Student: The target is the Hpt domain-containing protein from Phaeodactylibacter luteus.

Target sequence: MPAAKRLKPLPANCNGNITWPPKKGANKPKMSDFEHKKNVLFNLEDLAELVGGDTDMIREILALFLQETPQTLRYLNAAIEQEDYAAMYQAAHKLKSSLKLLKAEAALQLALQTEEEAKKPEERAVGKIRALARALEERTKETIGAIQQSGILQ

Starting minibinder: MEIIEERKNEDFTVFSFSDGSVIIISPEDDVVFIINPKKKERAMVMFPPKDKDGNEIPTGKELVRILEELAKKGIDIKKLVIRSEGGKVVIER

Backbone model:
């Protein structure tokens, strides 16, 4: 590679989980894409395609995520404390949309579950939603940290 | 400002505008992302925007009408200045 510049690729900070896709083995184990997606903190490939490779646009979208998400988590926690299921749904729905845009699959699955539980509250649903929200917050903070460690916003 | 390109995938539709801004729409989730990188303006709005009591959020009332037009027609953004201040959407006519 006779490039004059050293590419310390900022986006490949985390796992470089962009080794995608591996060439097919003869017979794959019965592993579903769903199982691999559970560990993904974020993936920008689809977003980059959606915005035509505009890196400034990607940075602004990530900045918006970092700006809005802590507030939305606080709203979710407050809604749970007040047992306000409509507010729980709204917060989970908003988180879900952001997490889906970033392919933050680890947190996204928890946002989907939280949203579903809030949409049809049954007796004692708040306890289950509280457990889901704690897990969702943990995984979302991991996504935030991975974005910050990537150097993309630098 | 004019729509110059539309892109979509399984989940999202993106409208790009001549001034360099974009609007990203998730119709299933009714959430809209509004980004202008040159002006460093960005906002995320859940449609329809309401407070915890179900009332229209005052600053979002005009946004709701515009988002309804976008959801139905996708082209009437010329009448707006959309910007972000402190993580909130500011819309001017």
């Amino acid at each position: 590679m006779p490039a004059a510049k050293r590419l310390k690729p900022l986006p490949a900070n985390c796992n470089g989980n962009i080794t995608w896709p591996p060439k097919k083995g003869a017979n794959k184990p019965k592993m579903s894409d769903f199982e691999h997606k559970k560990n993904v903190l974020f993936n920008l490939e689809d977003l980059a395609e959606l915005v035509g490779g505009d890196t400034d646009m990607i940075r602004e979208i990530l900045a918006l995520f970092l700006q809005e998400t802590p507030q939305t988590l606080r709203y979710l926690n407050a809604a749970i404390e007040q047992e306000d299921y409509a507010a729980m749904y709204q917060a989970a729905h908003k988180l879900k949309s952001s997490l889906k845009l970033l392919k933050a699959e680890a947190a996204l699955q928890l946002a989907l579950q939280t949203e579903e539980e809030a949409k049809k509250p049954e007796e004692r649903a708040v306890g289950k939603i509280r457990a889901l929200a704690r897990a969702l917050e943990e995984r979302t903070k991991e996504t935030i940290g991975a974005i910050q460690q990537s150097g993309i916003l630098q | 400002m004019e729509i110059i390109e539309e892109r979509k995938n399984e989940d999202f539709t993106v409208f790009s505008f001549s001034d360099g801004s974009v609007i990203i729409i998730s119709p299933e989730d009714d959430v809209v992302f509004i980004i202008n990188p040159k002006k460093k303006e960005r906002a995320m709005v859940m449609f329809p925007p309401k407070d915890k009591d179900g009332n229209e959020i005052p600053t979002g009332k005009e946004l709701v009408r515009i988002l309804e037009e976008l959801a139905k027609k996708g082209i009437d953004i010329k009448k707006l200045v959309i910007r972000s201040e402190g993580g909130k959407v500011v819309i001017e006519r």

Tutor: All structures and outcomes here come from computation, not experiment.

Student: For the first round, how does F12I in the binder compare with the starting design?

Tutor: It probably underperforms it. The binder's F12 sits in a loop and rests against target L50, K100 and L101. Isoleucine keeps both leucines but loses K100, which suggests that the larger aromatic ring spans this patch better. The starting design remains the current lead.

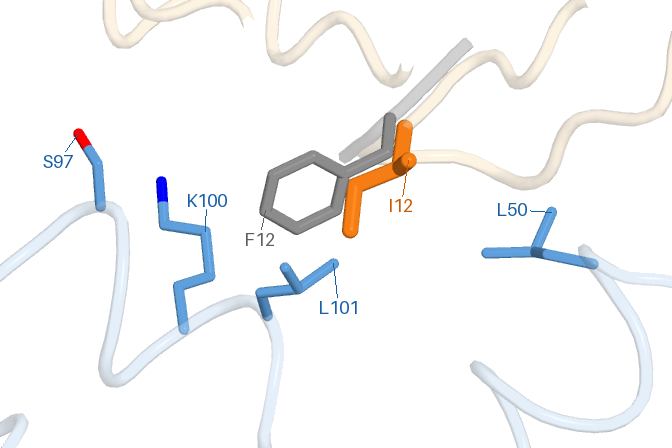
F12I near target L50, K100 and L101, with the old side chain gray, the new one orange and target residues blue. In every panel, a dashed line is a polar contact in that particular model; the text goes by what most predictions agree on, which may be fewer bonds.

Student: What would you anticipate from D11G with R42I?

Tutor: A large predicted decline. The binder's loop residue D11 forms a salt bridge with target K103 and touches K100, while glycine holds neither. On binder strand 5, R42 pairs with target E60 and lies against A63 and L64, but isoleucine keeps only L64. The binder also shifts, bringing its E10 close to the like-charged target D46. Either edit, or both, could be responsible.

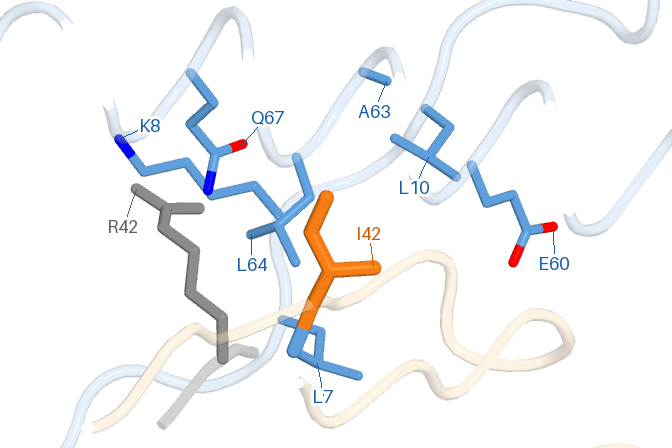
R42I near target E60, A63, L64 and Q67, with the old binder laid onto the new pose.

Student: Where does F33N with M44D land relative to the current lead?

Tutor: On par, by prediction. At binder position 33, on strand 4, asparagine keeps phenylalanine's contacts with target S97 and L101 and adds a hydrogen bond to the S97 backbone. On strand 5, D44 gives up methionine's contact with target L64 but forms a salt bridge with K94. The pose moves, and the new polar bonds may offset lost hydrophobic packing. Neither edit is kept.

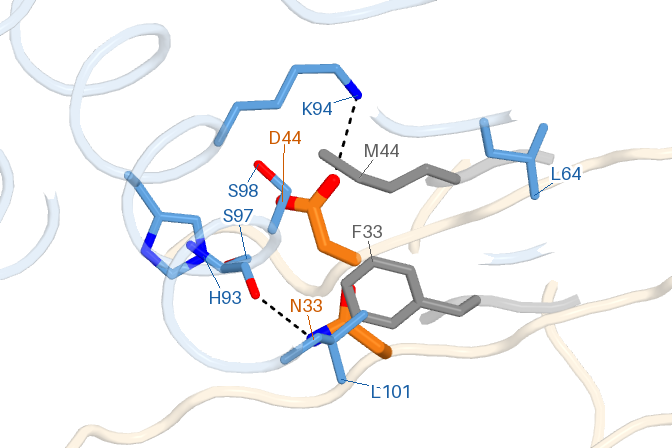
F33N and M44D near target L64, K94, S97 and L101.

Student: How would you characterise the impact of P37W on the bound state?

Tutor: It is predicted to be destabilised. The binder's loop residue P37 lies against target D56, M57 and E60, and tryptophan reaches no new partner despite its size. Elsewhere, binder R7 loses its hydrogen bond to the backbone of target E49. Perhaps the compact, rigid proline suits this turn better, though the contacts leave that open.

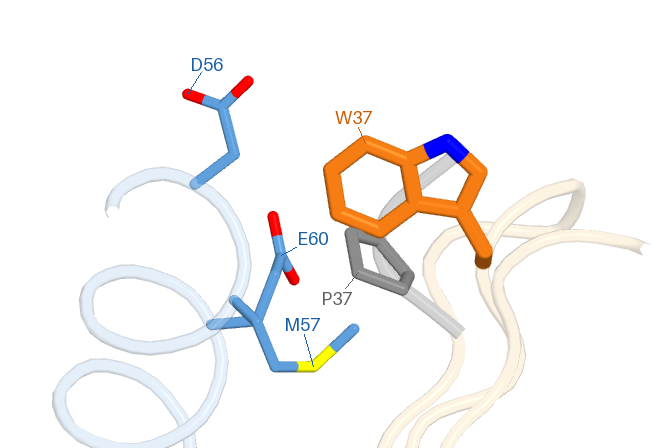
P37W beside target D56, M57 and E60.

Student: Is the D29F variant a stronger binder than the current lead?

Tutor: No, it is predicted to be about equivalent. The binder's loop residue D29 forms salt bridges with target K96 and K100 and a backbone hydrogen bond to H93. Phenylalanine makes no lasting contact, but the neighbouring binder D30 takes up a hydrogen bond to H93, which may compensate. Exposed salt bridges also often contribute little, because water competes for the charges. The current lead stays.

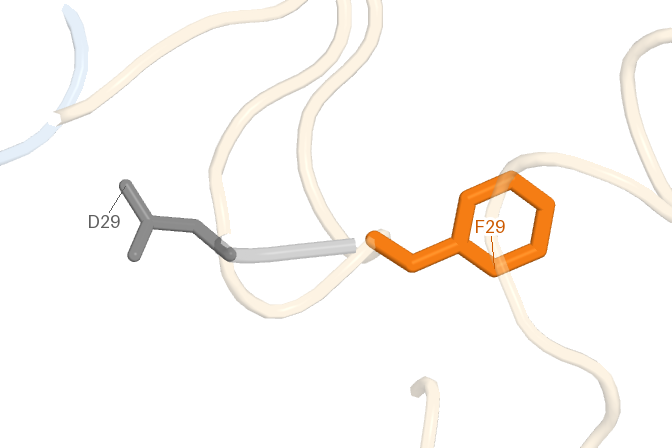
D29F, with the old binder laid onto the new pose and no target residue near enough to be drawn.

Student: I'm thinking about F33P with K50R. Worth it?

Tutor: Probably not; binding is predicted to fall sharply. Binder F33 presses against target S97 and L101, whereas proline only grazes L64 and L101. The binder's loop residue K50 just brushes target Q90, and arginine there finds no stable partner. Since asparagine was tolerated at 33 alongside M44D, I suspect the backbone more than the missing ring: proline lacks the amide hydrogen that strands use to pair. This round cannot separate the edits, though.

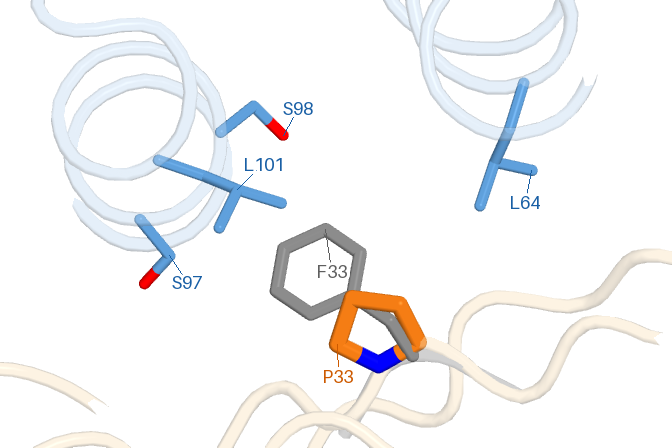
F33P near target L64, S97, S98 and L101.

Student: Evaluate V22A with D51E against the current lead.

Tutor: It probably outperforms it. On binder strand 3, alanine touches target M57 just as valine does. Binder position 51, in a loop, has no persistent target contact with either acid. A smaller side chain might let the sheet settle more comfortably against M57, but the contacts don't explain the gain or assign it to one edit. Both are carried forward in the new current lead.

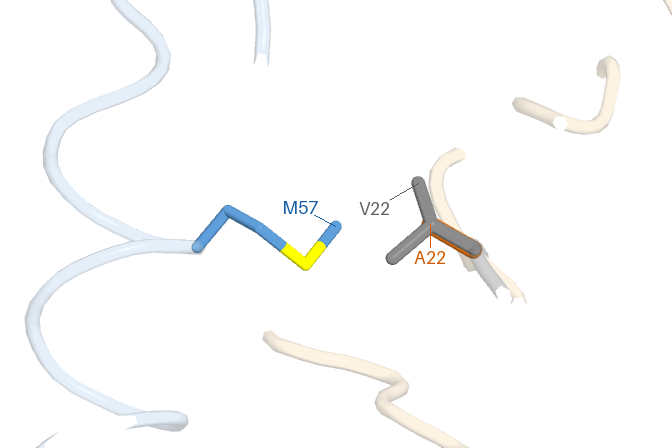
V22A beside target M57.

Student: If you tried F12M with A43L, what would you expect for binding?

Tutor: A decline, according to the prediction. Methionine at binder position 12 retains target L50, K100 and L101, and on strand 5, L43 only skims target L64, as alanine does. With the same partners, the cause is unclear. Both replacements of F12 fare worse, consistent with a preference for a flat, rigid ring, but A43L may contribute here.

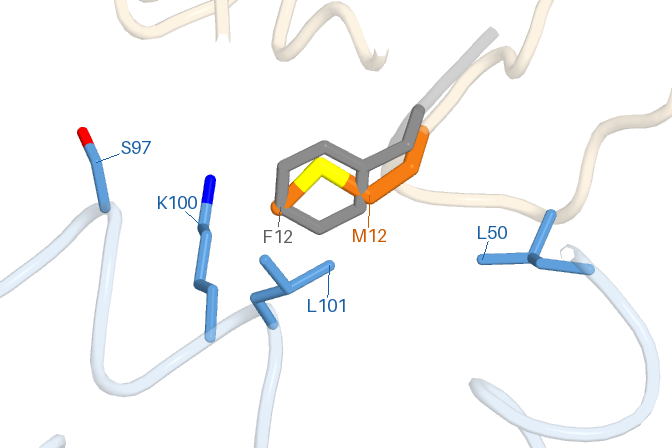
F12M near target L50, K100 and L101.

Student: Where does R7K with N9I land?

Tutor: Below the current lead, in the modelling. On binder strand 1, R7 lies against target L50 and G52, and lysine trades those for a hydrogen bond to the E49 backbone. In the adjoining loop, I9 extends asparagine's contact with target L50 to D46 and E49. But the pose shifts: binder F12 leaves target L50, and binder D11 loses its salt bridge to target K103. The local additions seem not to repay that disturbance.

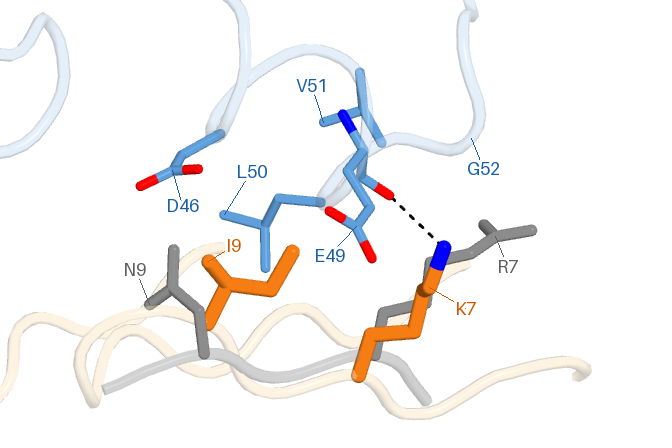
R7K and N9I near target D46, E49, L50 and G52.

Student: What do D29S and E85S together do to the bound state?

Tutor: They are predicted to leave it essentially unaltered. Serine at binder position 29 exchanges aspartate's links to target H93, K96 and K100 for a hydrogen bond to S97. Binder D11 and E28 both pick up salt bridges to target K100, so again nearby acids appear to cover for D29. Binder loop position 85 has no sustained contact before or after. Neither edit is kept.

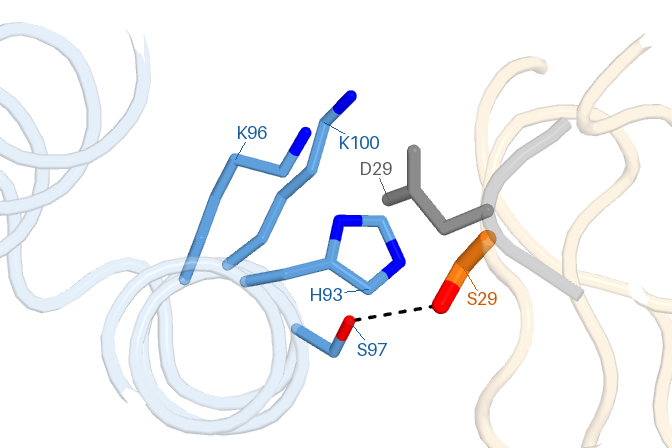
D29S near target H93, K96, S97 and K100.

Student: Does I24V with R42F make a stronger binder?

Tutor: No, a much weaker one by prediction. On binder strand 3, I24 meets target I61, while the shorter valine loses it and hardly reaches L101. Binder F42 still touches target L64 and Q67, but lacks arginine's salt bridge to E60, its contact with A63 and the hydrogen bond it makes to Q67 in the current lead. A gap in the hydrophobic centre and a bulky ring near polar groups are both plausible causes.

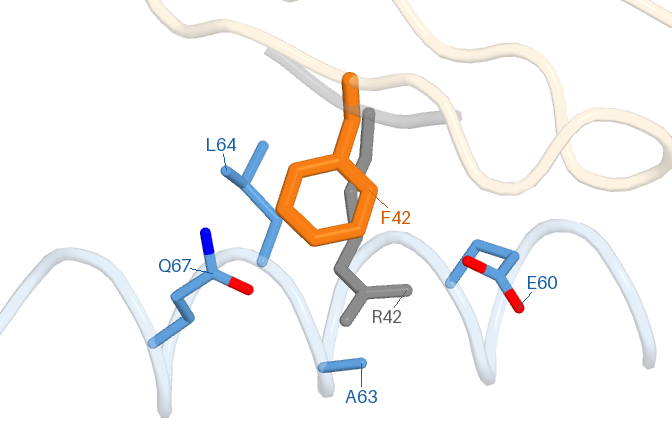
R42F near target E60, A63, L64 and Q67.

Student: Is A22L with M44R worth trying?

Tutor: Probably not; a steep drop in binding is predicted. Binder L22 keeps target M57 and adds V51. Binder M44 rests against target K94, and arginine adds a salt bridge to E68 and a hydrogen bond to S98, but puts its positive charge close to that lysine. Repulsion there, or crowding at 22, may outweigh the new contacts.

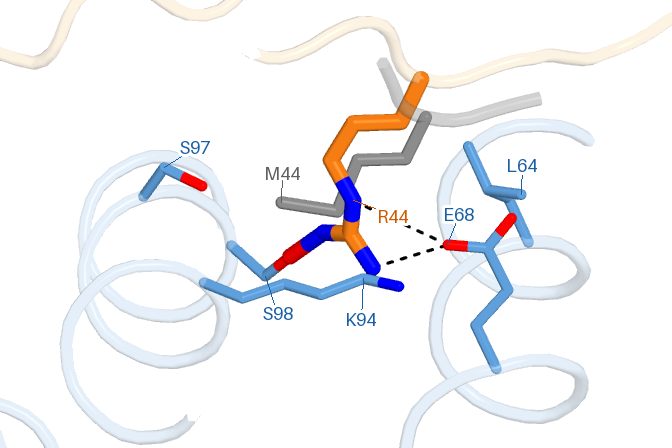
M44R near target E68, K94 and S98.

Student: How does R42G alone compare with the current lead?

Tutor: It probably matches it. Glycine at binder position 42 loses the links to target E60, A63 and Q67 and makes only glancing contact with L64. So arginine's contacts look dispensable, perhaps because binder K40 also pairs with target E60. The large declines in the rounds with R42I and R42F therefore more likely reflect their companion edits, or a poor fit of bulky hydrophobic groups here. The current lead keeps R42.

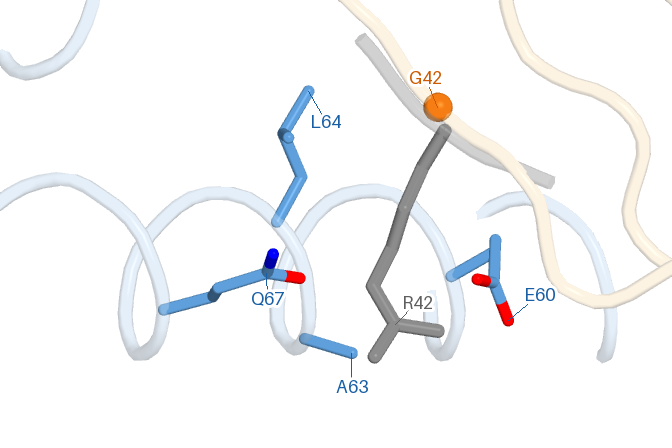
R42G near target E60, A63, L64 and Q67.

Student: What would you anticipate from A22E with R42K?

Tutor: Essentially no change in predicted binding. Binder E22 still touches target M57, and binder K42 preserves the salt bridge to target E60 and the contacts with A63 and L64, losing the hydrogen bond to Q67. Since a glutamate is accommodated at 22, size alone seems unlikely to explain the round with A22L. Neither edit is adopted.

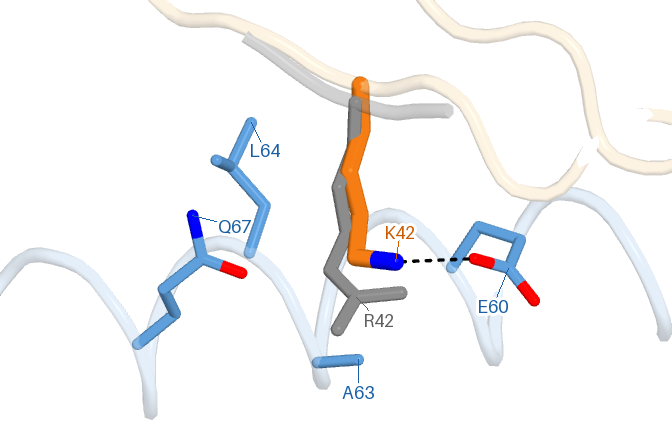
R42K near target E60, A63, L64 and Q67.

Student: And where does A43E land relative to the current lead?

Tutor: Above it, by prediction. On binder strand 5, both alanine and glutamate make only marginal contact with target L64. This edit stands alone, so it gets the credit, but the contacts don't reveal why it helps. An effect on the binder's own sheet or overall charge is possible. It joins the current lead.

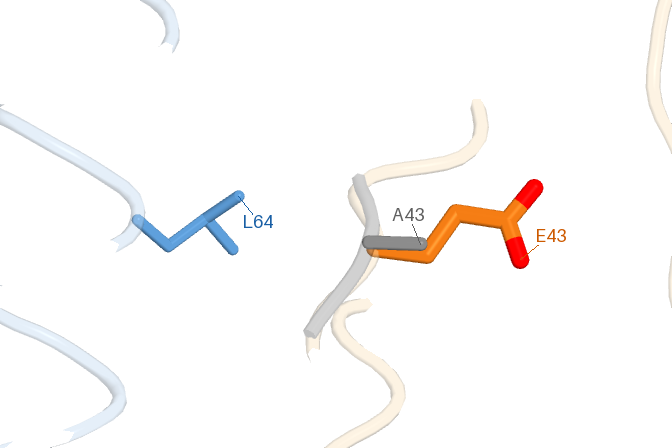
A43E near target L64.

Student: Which design is best overall, and what does this target want?

Tutor: The best carries V22A, A43E and D51E. It is predicted to bind far better than the starting design, with a confidently modelled interface.

Final sequence: MEIIEERKNEDFTVFSFSDGSAIIISPEDDVVFIINPKKKEREMVMFPPKEKDGNEIPTGKELVRILEELAKKGIDIKKLVIRSEGGKVVIER

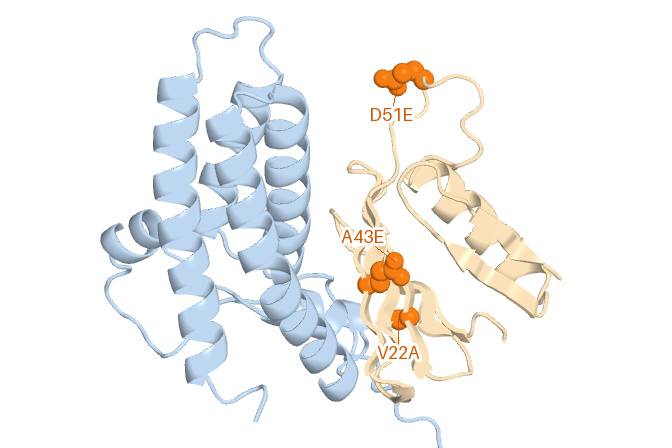
The final complex, with the target pale blue, the binder pale orange and side chains that differ from the start as orange spheres.

The predictions favor a binder sheet laid across the target's helices, with hydrophobic side chains covering target L50, M57, I61 and L101. On the binder, they support aromatic F12 and compact P37, each backed by a single edit. Paired edits suggest, less firmly, keeping I24 at full length, A22 beside target M57, R7 and N9 against target L50, and acidic D11 opposite target K103. Binder V14, V31, I35 and M46 add packing but are untested.

The polar rim is more forgiving: binder position 29 can lose its charge, and position 42 accepts arginine, lysine or glycine. Glutamate is favored at binder position 43, and at 51 together with A22, for reasons the contacts don't show.

The predictions caution against proline in the strand at 33, a positive charge at 44 beside target K94, and bulky hydrophobic groups at 42, although each was tried only with another edit. Throughout, extra contacts alone are a poor guide to better predicted binding.